A minibinder against an Archaeoglobales nucleotidyl transferase domain protein

The target is a polymerase nucleotidyl transferase domain-containing protein from Archaeoglobales, represented by this sequence: MSFDVFIETAREERKYFENYRHYAKIIKKLAKKMLEDAEVYVFGSVVEGRHTPANDIDILIVSKHVPKRNEDRAKIVGQILKDIDVFAPFEIHLATPELFEIYRKFAKKMEKV

The starting design is a minibinder of 65 residues: MTFEERKILTKMLVMKRIAKNNLSPLAVYELRQYANLAIAAKSEEEVDRHVADFEALLEKLRAEQ

Modelled complex:
């Protein structure tokens, strides 16, 4: 892998970080197709203004109907990523309302979508 | 190339490899974990292990499609 490929790849990723609110709205629409009560938040380094190429865009999907089985949760996340772009740097978390309260307590900043 | 640059490049290569294979949602989710592991790695040997495990899992999941 050459340095030129590294630079070009980082350039392809930039649009997601620069336009993360736009993509978060798309994620919300996709999430609601699978979990109709879904609410979506963005948190982590991107909303705190300090993202780097090593970072992801943290997305929290909150729903009362998040599946209990890990495999079923993974299928939901995987499908949303396939519908957007598997390459895109989103880290998607599913949370019940109970787990959401824990995220709220420890996240420095969250943006509701 | 520095170790940090190596980890970032590894993350990006893993993500591109996954994107090219048109895998099931579950396979996509499972394989993407290796990008996170590469970024969290503390040594070049650890990165090498994660890449090897990624390649093995990718081949297994491709064969199952």
């Amino acid at each position: 892998m050459s340095f030129d490929v590294f630079i070009e790849t980082a350039r392809e990723e930039r649009k997601y970080f620069e336009n993360y609110r736009h993509y978060a709205k798309i994620i919300k629409k996709l999430a609601k197709k699978m979990l109709e009560d879904a609410e979506v938040y963005v948190f982590g380094s991107v909303v705190e203004g300090r993202h780097t190429p090593a970072n992801d865009i943290d997305i929290l999907i909150v729903s009362k109907h998040v599946p209990k089985r890990n495999e079923d949760r993974a299928k939901i996340v995987g499908q949303i990523l396939k519908d957007i772009d598997v390459f895109a740097p989103f880290e998607i978390h599913l949370a019940t309302p109970e787990l959401f309260e824990i995220y709220r307590k420890f996240a420095k900043k969250m943006e509701k979508v | 190339m520095t170790f940090e640059e190596r980890k970032i490049l590894t993350k990006m290569l893993v993500m591109k490899r996954i994107a090219k294979n048109n895998l099931s949602p579950l396979a996509v989710y499972e394989l993407r974990q290796y990008a996170n592991l590469a970024i969290a790695a503390k040594s070049e040997e650890e990165v090498d292990r994660h890449v090897a495990d990624f390649e093995a899992l990718l081949e297994k999941l491709r064969a199952e499609q």

All structures and outcomes here are computed predictions, plausible but untested by experiment.

The binder meets the target with two helices. Its first helix lies against the target's helical residues Phe6, Thr9 and Glu12 and reaches two target loops, one spanning Pro53 to Asp56 and the other Val86 to Pro89. Its second helix follows the target helix from Glu71 to Lys82 and also touches both loops. The site thus offers nonpolar side chains, charged groups and accessible backbone.

The first trial, Ile39Met in the binder's second helix, leaves the ranking about unchanged. Either side chain rests against the target's Ala54, although small contacts elsewhere, with the target's Pro53 and Ala10, are lost. A flexible nonpolar residue seems to serve here about as well as a branched one, and Ile39 stays.

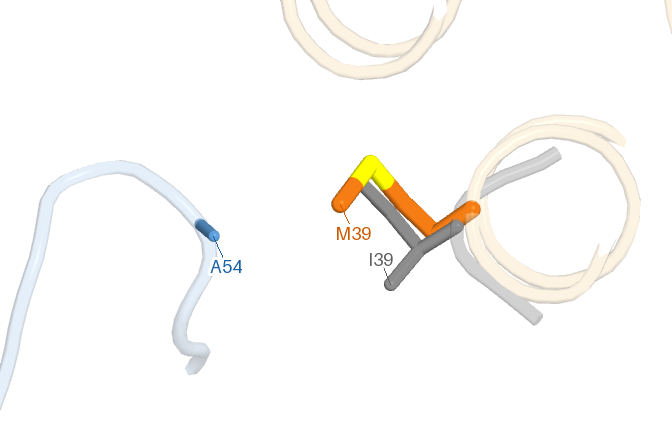
Ile39Met beside the target's Ala54, with the old side chain in gray, the new one in orange and the target in blue. The close-ups each come from a single predicted structure, whose polar contacts are dashed; the description keeps to bonds found in a majority of the models.

Glu5Gln, early in the first helix, is predicted to stabilize the complex. Both residues only graze the target's Phe6, so the contacts do not explain the gain. Removing a negative charge may help a helix that faces acidic target residues. This variant becomes the best design so far, and Gln5 is carried forward.

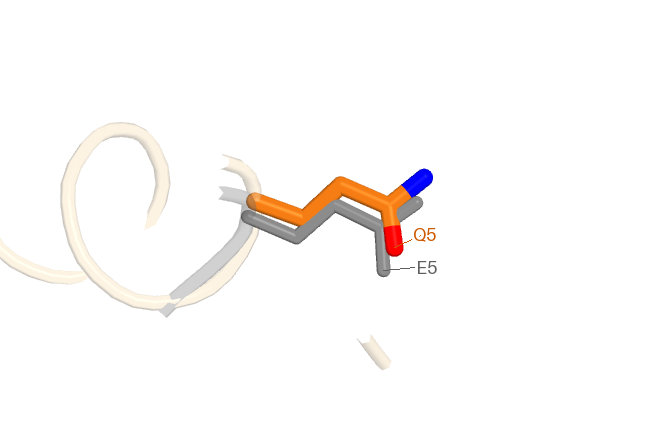
Glu5Gln, with no target residue near enough to be drawn.

With Lys11Trp, also in the first helix, the design ranks far worse. In the best design so far, Lys11 forms salt bridges with the target's Glu13 and Asp56 and hydrogen bonds to the target backbone at Pro53 and Asn55. The variant cannot be placed reliably on the target, so its contacts are unknown. A bulky, neutral indole is probably a poor substitute for an ammonium group surrounded by oxygen atoms. Lys11 is kept.

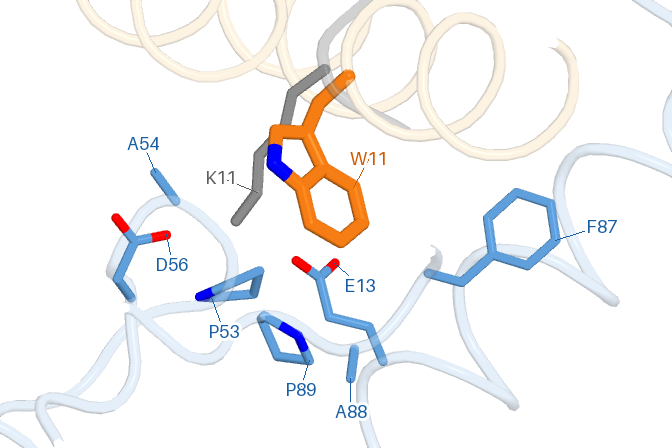
Lys11Trp among the target's Glu13, Pro53, Ala54, Asp56 and Phe87 to Pro89.

Leu26Glu, near the start of the second helix, ranks about level with the best design so far. Leucine lies against the target's Glu71 and Lys75. Glutamate keeps the contact with Lys75 and adds a salt bridge to it, but no longer touches Glu71. The new attraction may be offset by the lost packing and the nearby like charge. The replacement is not adopted.

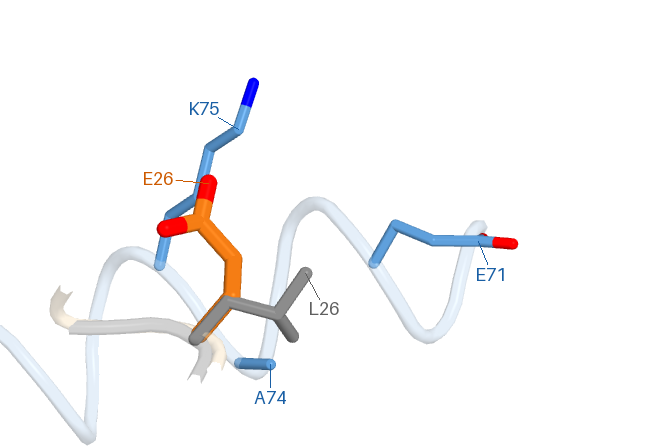
Leu26Glu with the target's Glu71, Ala74 and Lys75.

One position earlier, Pro25Lys is predicted to destabilize the complex severely. The binder's proline nestles against Lys75, Gly78, Gln79 and Lys82 of the target helix, whereas the lysine variant has no dependable placement. Glycine leaves a shallow hollow on a helix surface, which a compact ring can fill. A long, positive side chain probably fits it badly, especially between two target lysines. Pro25 remains.

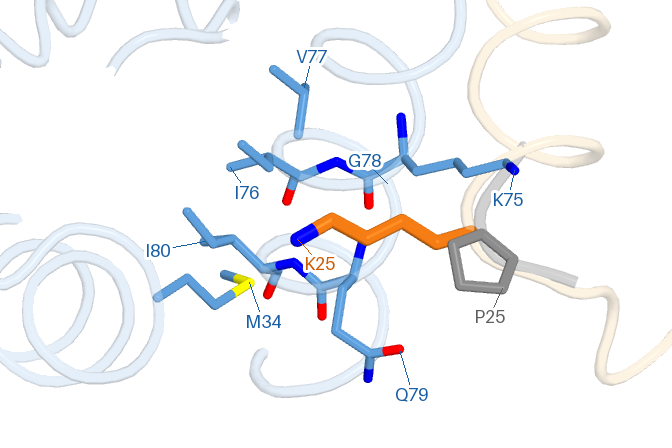
Pro25Lys laid onto the earlier design's pose, near target residues including Lys75, Gly78 and Gln79.

The next trial, Arg32Met in the middle of the second helix, ranks far worse. The binder's arginine leans on the target's Leu81 and hydrogen bonds to the target backbone at Val86, Ala88 and Phe90. Methionine could mimic its nonpolar stem but has no side-chain donors, which may be why no convincing complex emerges. The arginine is retained.

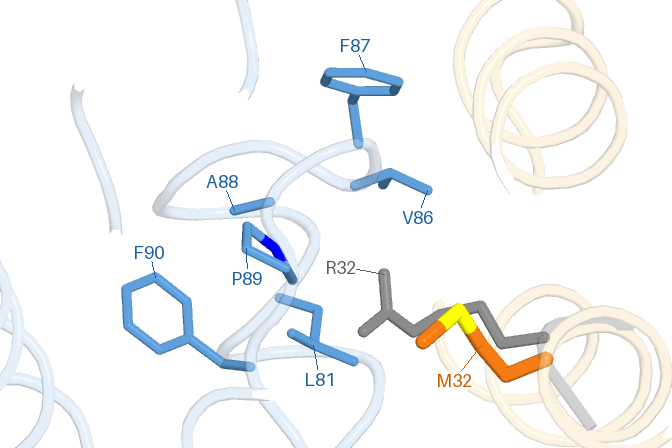
Arg32Met superimposed on the earlier design's pose, with the target's Leu81 and Val86 to Phe90.

Leu26Lys returns to the position facing the target's Glu71 and Lys75, and is predicted to destabilize the complex greatly. The variant's orientation is uncertain, so any explanation is tentative. Since glutamate is tolerated here, the loss of leucine alone is unlikely to be responsible. The sign of the charge may matter, with repulsion from the target's Lys75 outweighing any attraction to its Glu71. Leu26 stays.

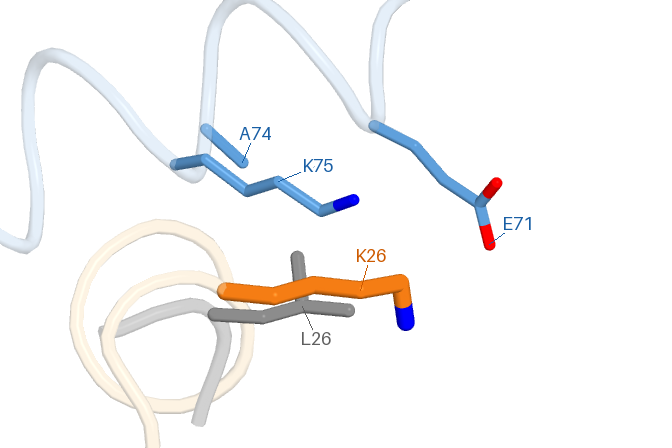
Leu26Lys with the target's Glu71, Ala74 and Lys75.

A much worse ranking follows from Arg32Leu, and the replacement is dropped. Leucine favors helices and might seem a natural partner for the target's Leu81, but the modelled binder finds no settled position. Like methionine, leucine cannot supply arginine's hydrogen bonds to the target backbone, which suggests that nonpolar contact is not enough here.

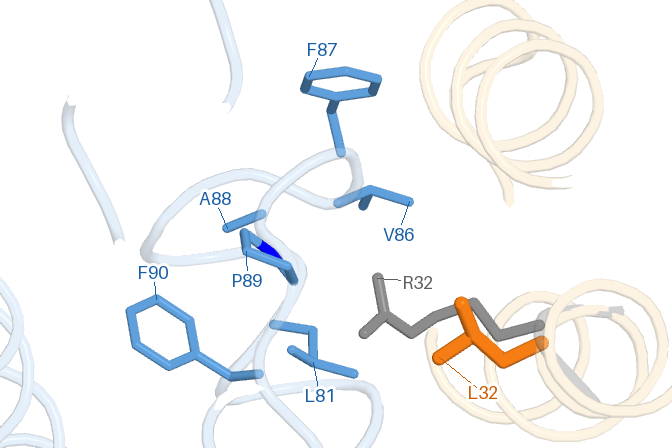
Arg32Leu laid onto the earlier design's pose, beside the target's Leu81 and Val86 to Phe90.

Val28Tyr, in the second helix, ranks far worse than the best design so far. The binder's small valine fits against the target's Lys82 and Val86, where the target helix gives way to a loop. There is no trustworthy arrangement for the tyrosine variant, but its ring is plausibly too large for this space. Val28 is kept.

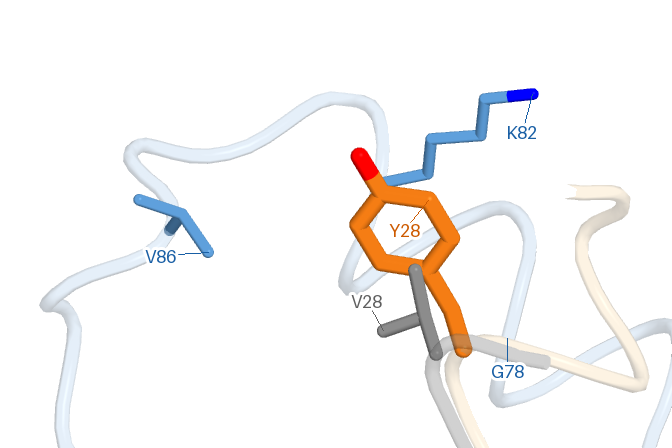
Val28Tyr with the target's Gly78, Lys82 and Val86.

Ala19Tyr, toward the end of the first helix, is predicted to destabilize the complex. Alanine touches the target's Val86, while tyrosine reaches Phe87 as well, and contacts appear elsewhere with the target's Met1, Asn70 and Glu91. However, the binder's Lys11 loses its hydrogen bonds to the target backbone at Pro53 and Asn55, and the binder's Met12 parts from the target's Ala10. The larger residue seems to shift the binder, gaining packing at the expense of well-aligned polar bonds. Ala19 remains.

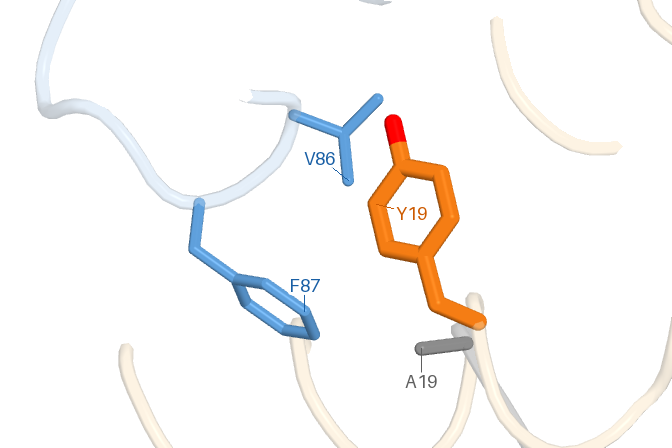
Ala19Tyr near the target's Val86 and Phe87, with the old binder laid onto the new pose.

In the trial of Arg32Tyr, the design ranks far worse, so arginine again stays. How this variant would sit on the target is unresolved. Tyrosine can donate a hydrogen bond, but a hydroxyl on a rigid ring probably cannot span the target backbone at Val86, Ala88 and Phe90 as a guanidinium group does. It also lacks the positive charge, as do methionine and leucine.

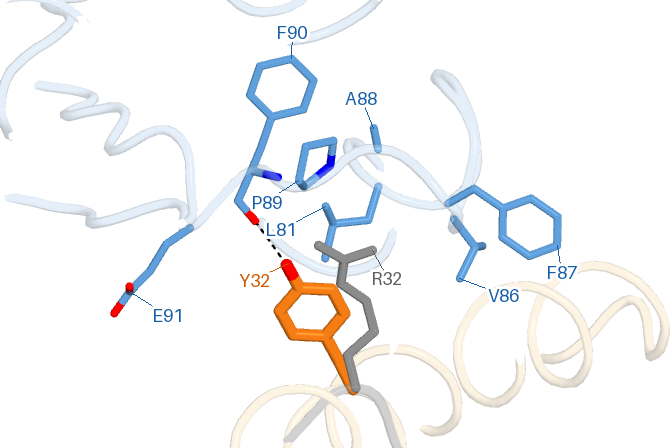
Arg32Tyr with the target's Leu81 and Val86 to Glu91.

Lys11Gln is predicted to destabilize the complex strongly and is set aside. No reliable structure shows what becomes of the lysine's bonds to the target. Glutamine is polar and modest in size, so excess bulk cannot account for both this result and that of tryptophan. The likelier common cause is the loss of a positive charge that reaches the target's Glu13, Asp56 and adjacent loop backbone.

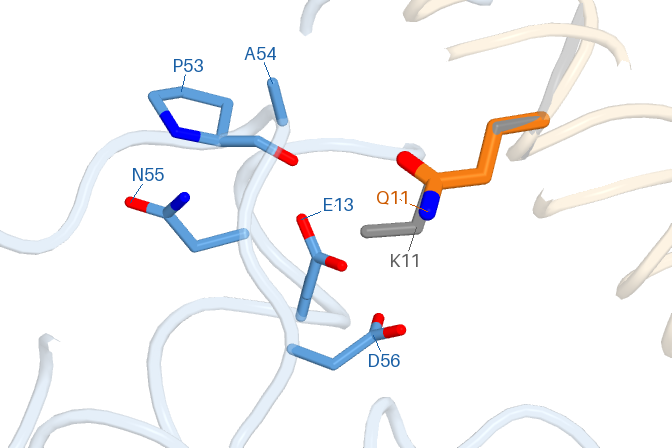
Lys11Gln superimposed on the earlier design's pose, with the target's Glu13 and Pro53 to Asp56.

Ile18Leu, in the first helix, makes little difference to the ranking. Isoleucine sits against the target's Val86, which leucine only brushes, and the binder's neighboring Ala19 trades its contact with that valine for one with the target's Phe87. This patch appears to tolerate a small change of nonpolar shape. The best design so far keeps Ile18.

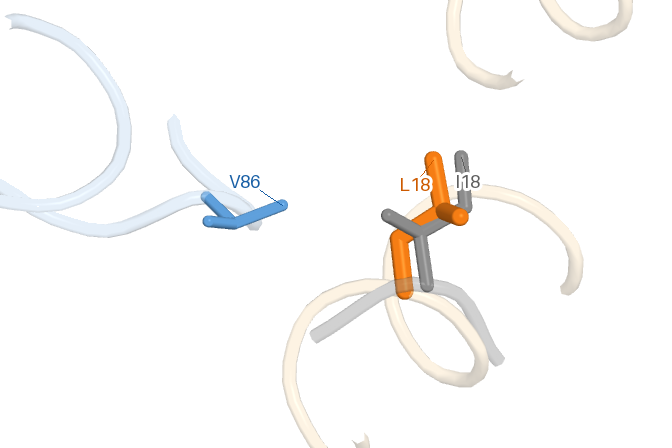
Ile18Leu beside the target's Val86.

With Asn36Lys in the second helix, the design ranks better. Asparagine scarcely reaches the target's Asp56 and Glu91, whereas lysine lies along Glu91 and forms a salt bridge with it. Added length and a complementary charge probably turn a near miss into a useful contact. Lys36 joins Gln5 in the best design so far.

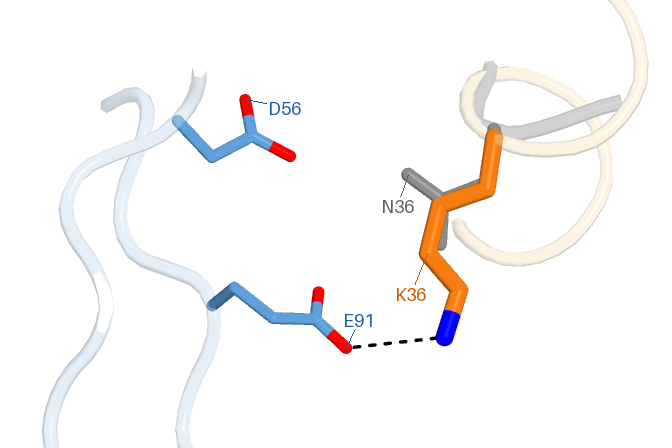
Asn36Lys with the target's Asp56 and Glu91.

Met15Arg, in the first helix, is predicted to stabilize the complex greatly. Methionine simply rests on the target's Phe87. Arginine preserves that contact and engages more of the target, touching Pro89, pairing with Glu13 and hydrogen bonding to the backbone of Phe87 and Ala88. Meanwhile, the binder's Lys11 gives up its salt bridge to that glutamate and gains a hydrogen bond to the target backbone at Ala54, and the binder's Leu9 meets the target's Val5. Arginine apparently suits this spot because its stem does the work of methionine while its tip satisfies nearby polar groups. Arg15 is carried forward.

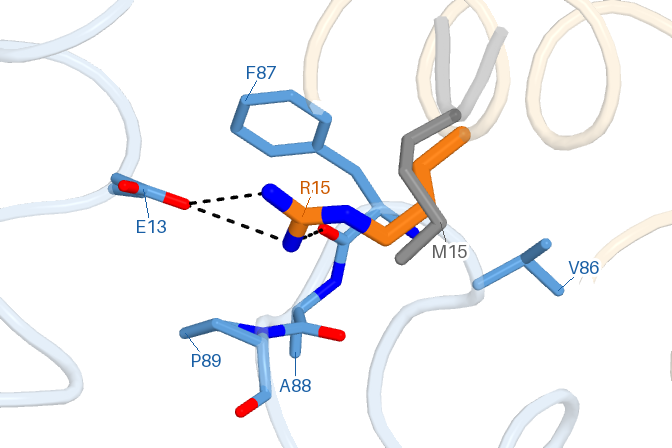
Met15Arg with the target's Glu13 and Val86 to Pro89.

Tyr29Trp, in the second helix, leaves the ranking essentially where it was. Both rings lie against the target's Ala74 and Val77, and the larger one finds no additional partner. Either aromatic residue seems adequate, and Tyr29 stays.

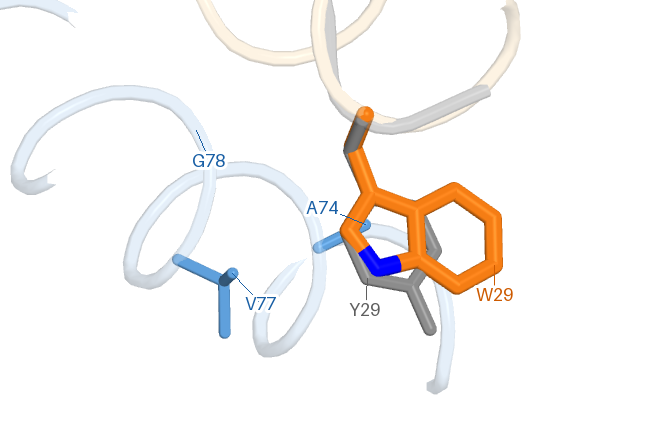
Tyr29Trp with the target's Ala74, Val77 and Gly78.

The best design overall combines Glu5Gln, Asn36Lys and Met15Arg. It ranks far better than the start, and its interface is predicted with confidence. Its sequence is: MTFEQRKILTKMLVRKRIAKNNLSPLAVYELRQYAKLAIAAKSEEEVDRHVADFEALLEKLRAEQ

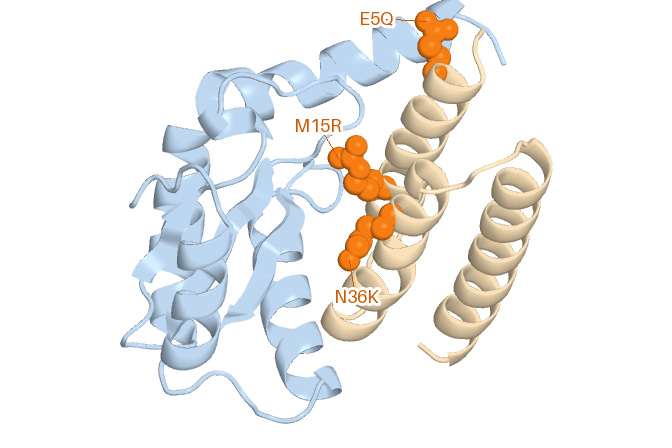
The whole final complex, with the target in pale blue, the binder in pale orange and the side chains that differ from the start as orange spheres.

Against this target, the predictions favor long, positive binder side chains directed at acidic groups and exposed backbone. Lys11 serves the target loop from Pro53 to Asp56, Arg15 links the target's Glu13 to its Phe87 and Ala88, Arg32 engages the target backbone between Val86 and Phe90, and Lys36 pairs with the target's Glu91. Neutral substitutes at binder positions 11 and 32 are best avoided, since all those tried rank far worse. Positive charge is not welcome everywhere, however, and lysine is strongly disfavored at binder positions 25 and 26, beside the target's Lys75.

Around these polar anchors, the predictions favor compact residues at the binder's Ala19, Pro25 and Val28, and glutamine over glutamate at position 5, which in the final model touches the target's Phe3 and Phe6. The binder's Ile8, Leu9 and Met12 also cover that Phe6, although no trial tests them. Binder positions 18, 29 and 39 accept the similar nonpolar or aromatic residues tried, with no clear gain. The favored binder stays small where the two proteins approach closely and extends a charge where the target offers oxygen atoms to receive it.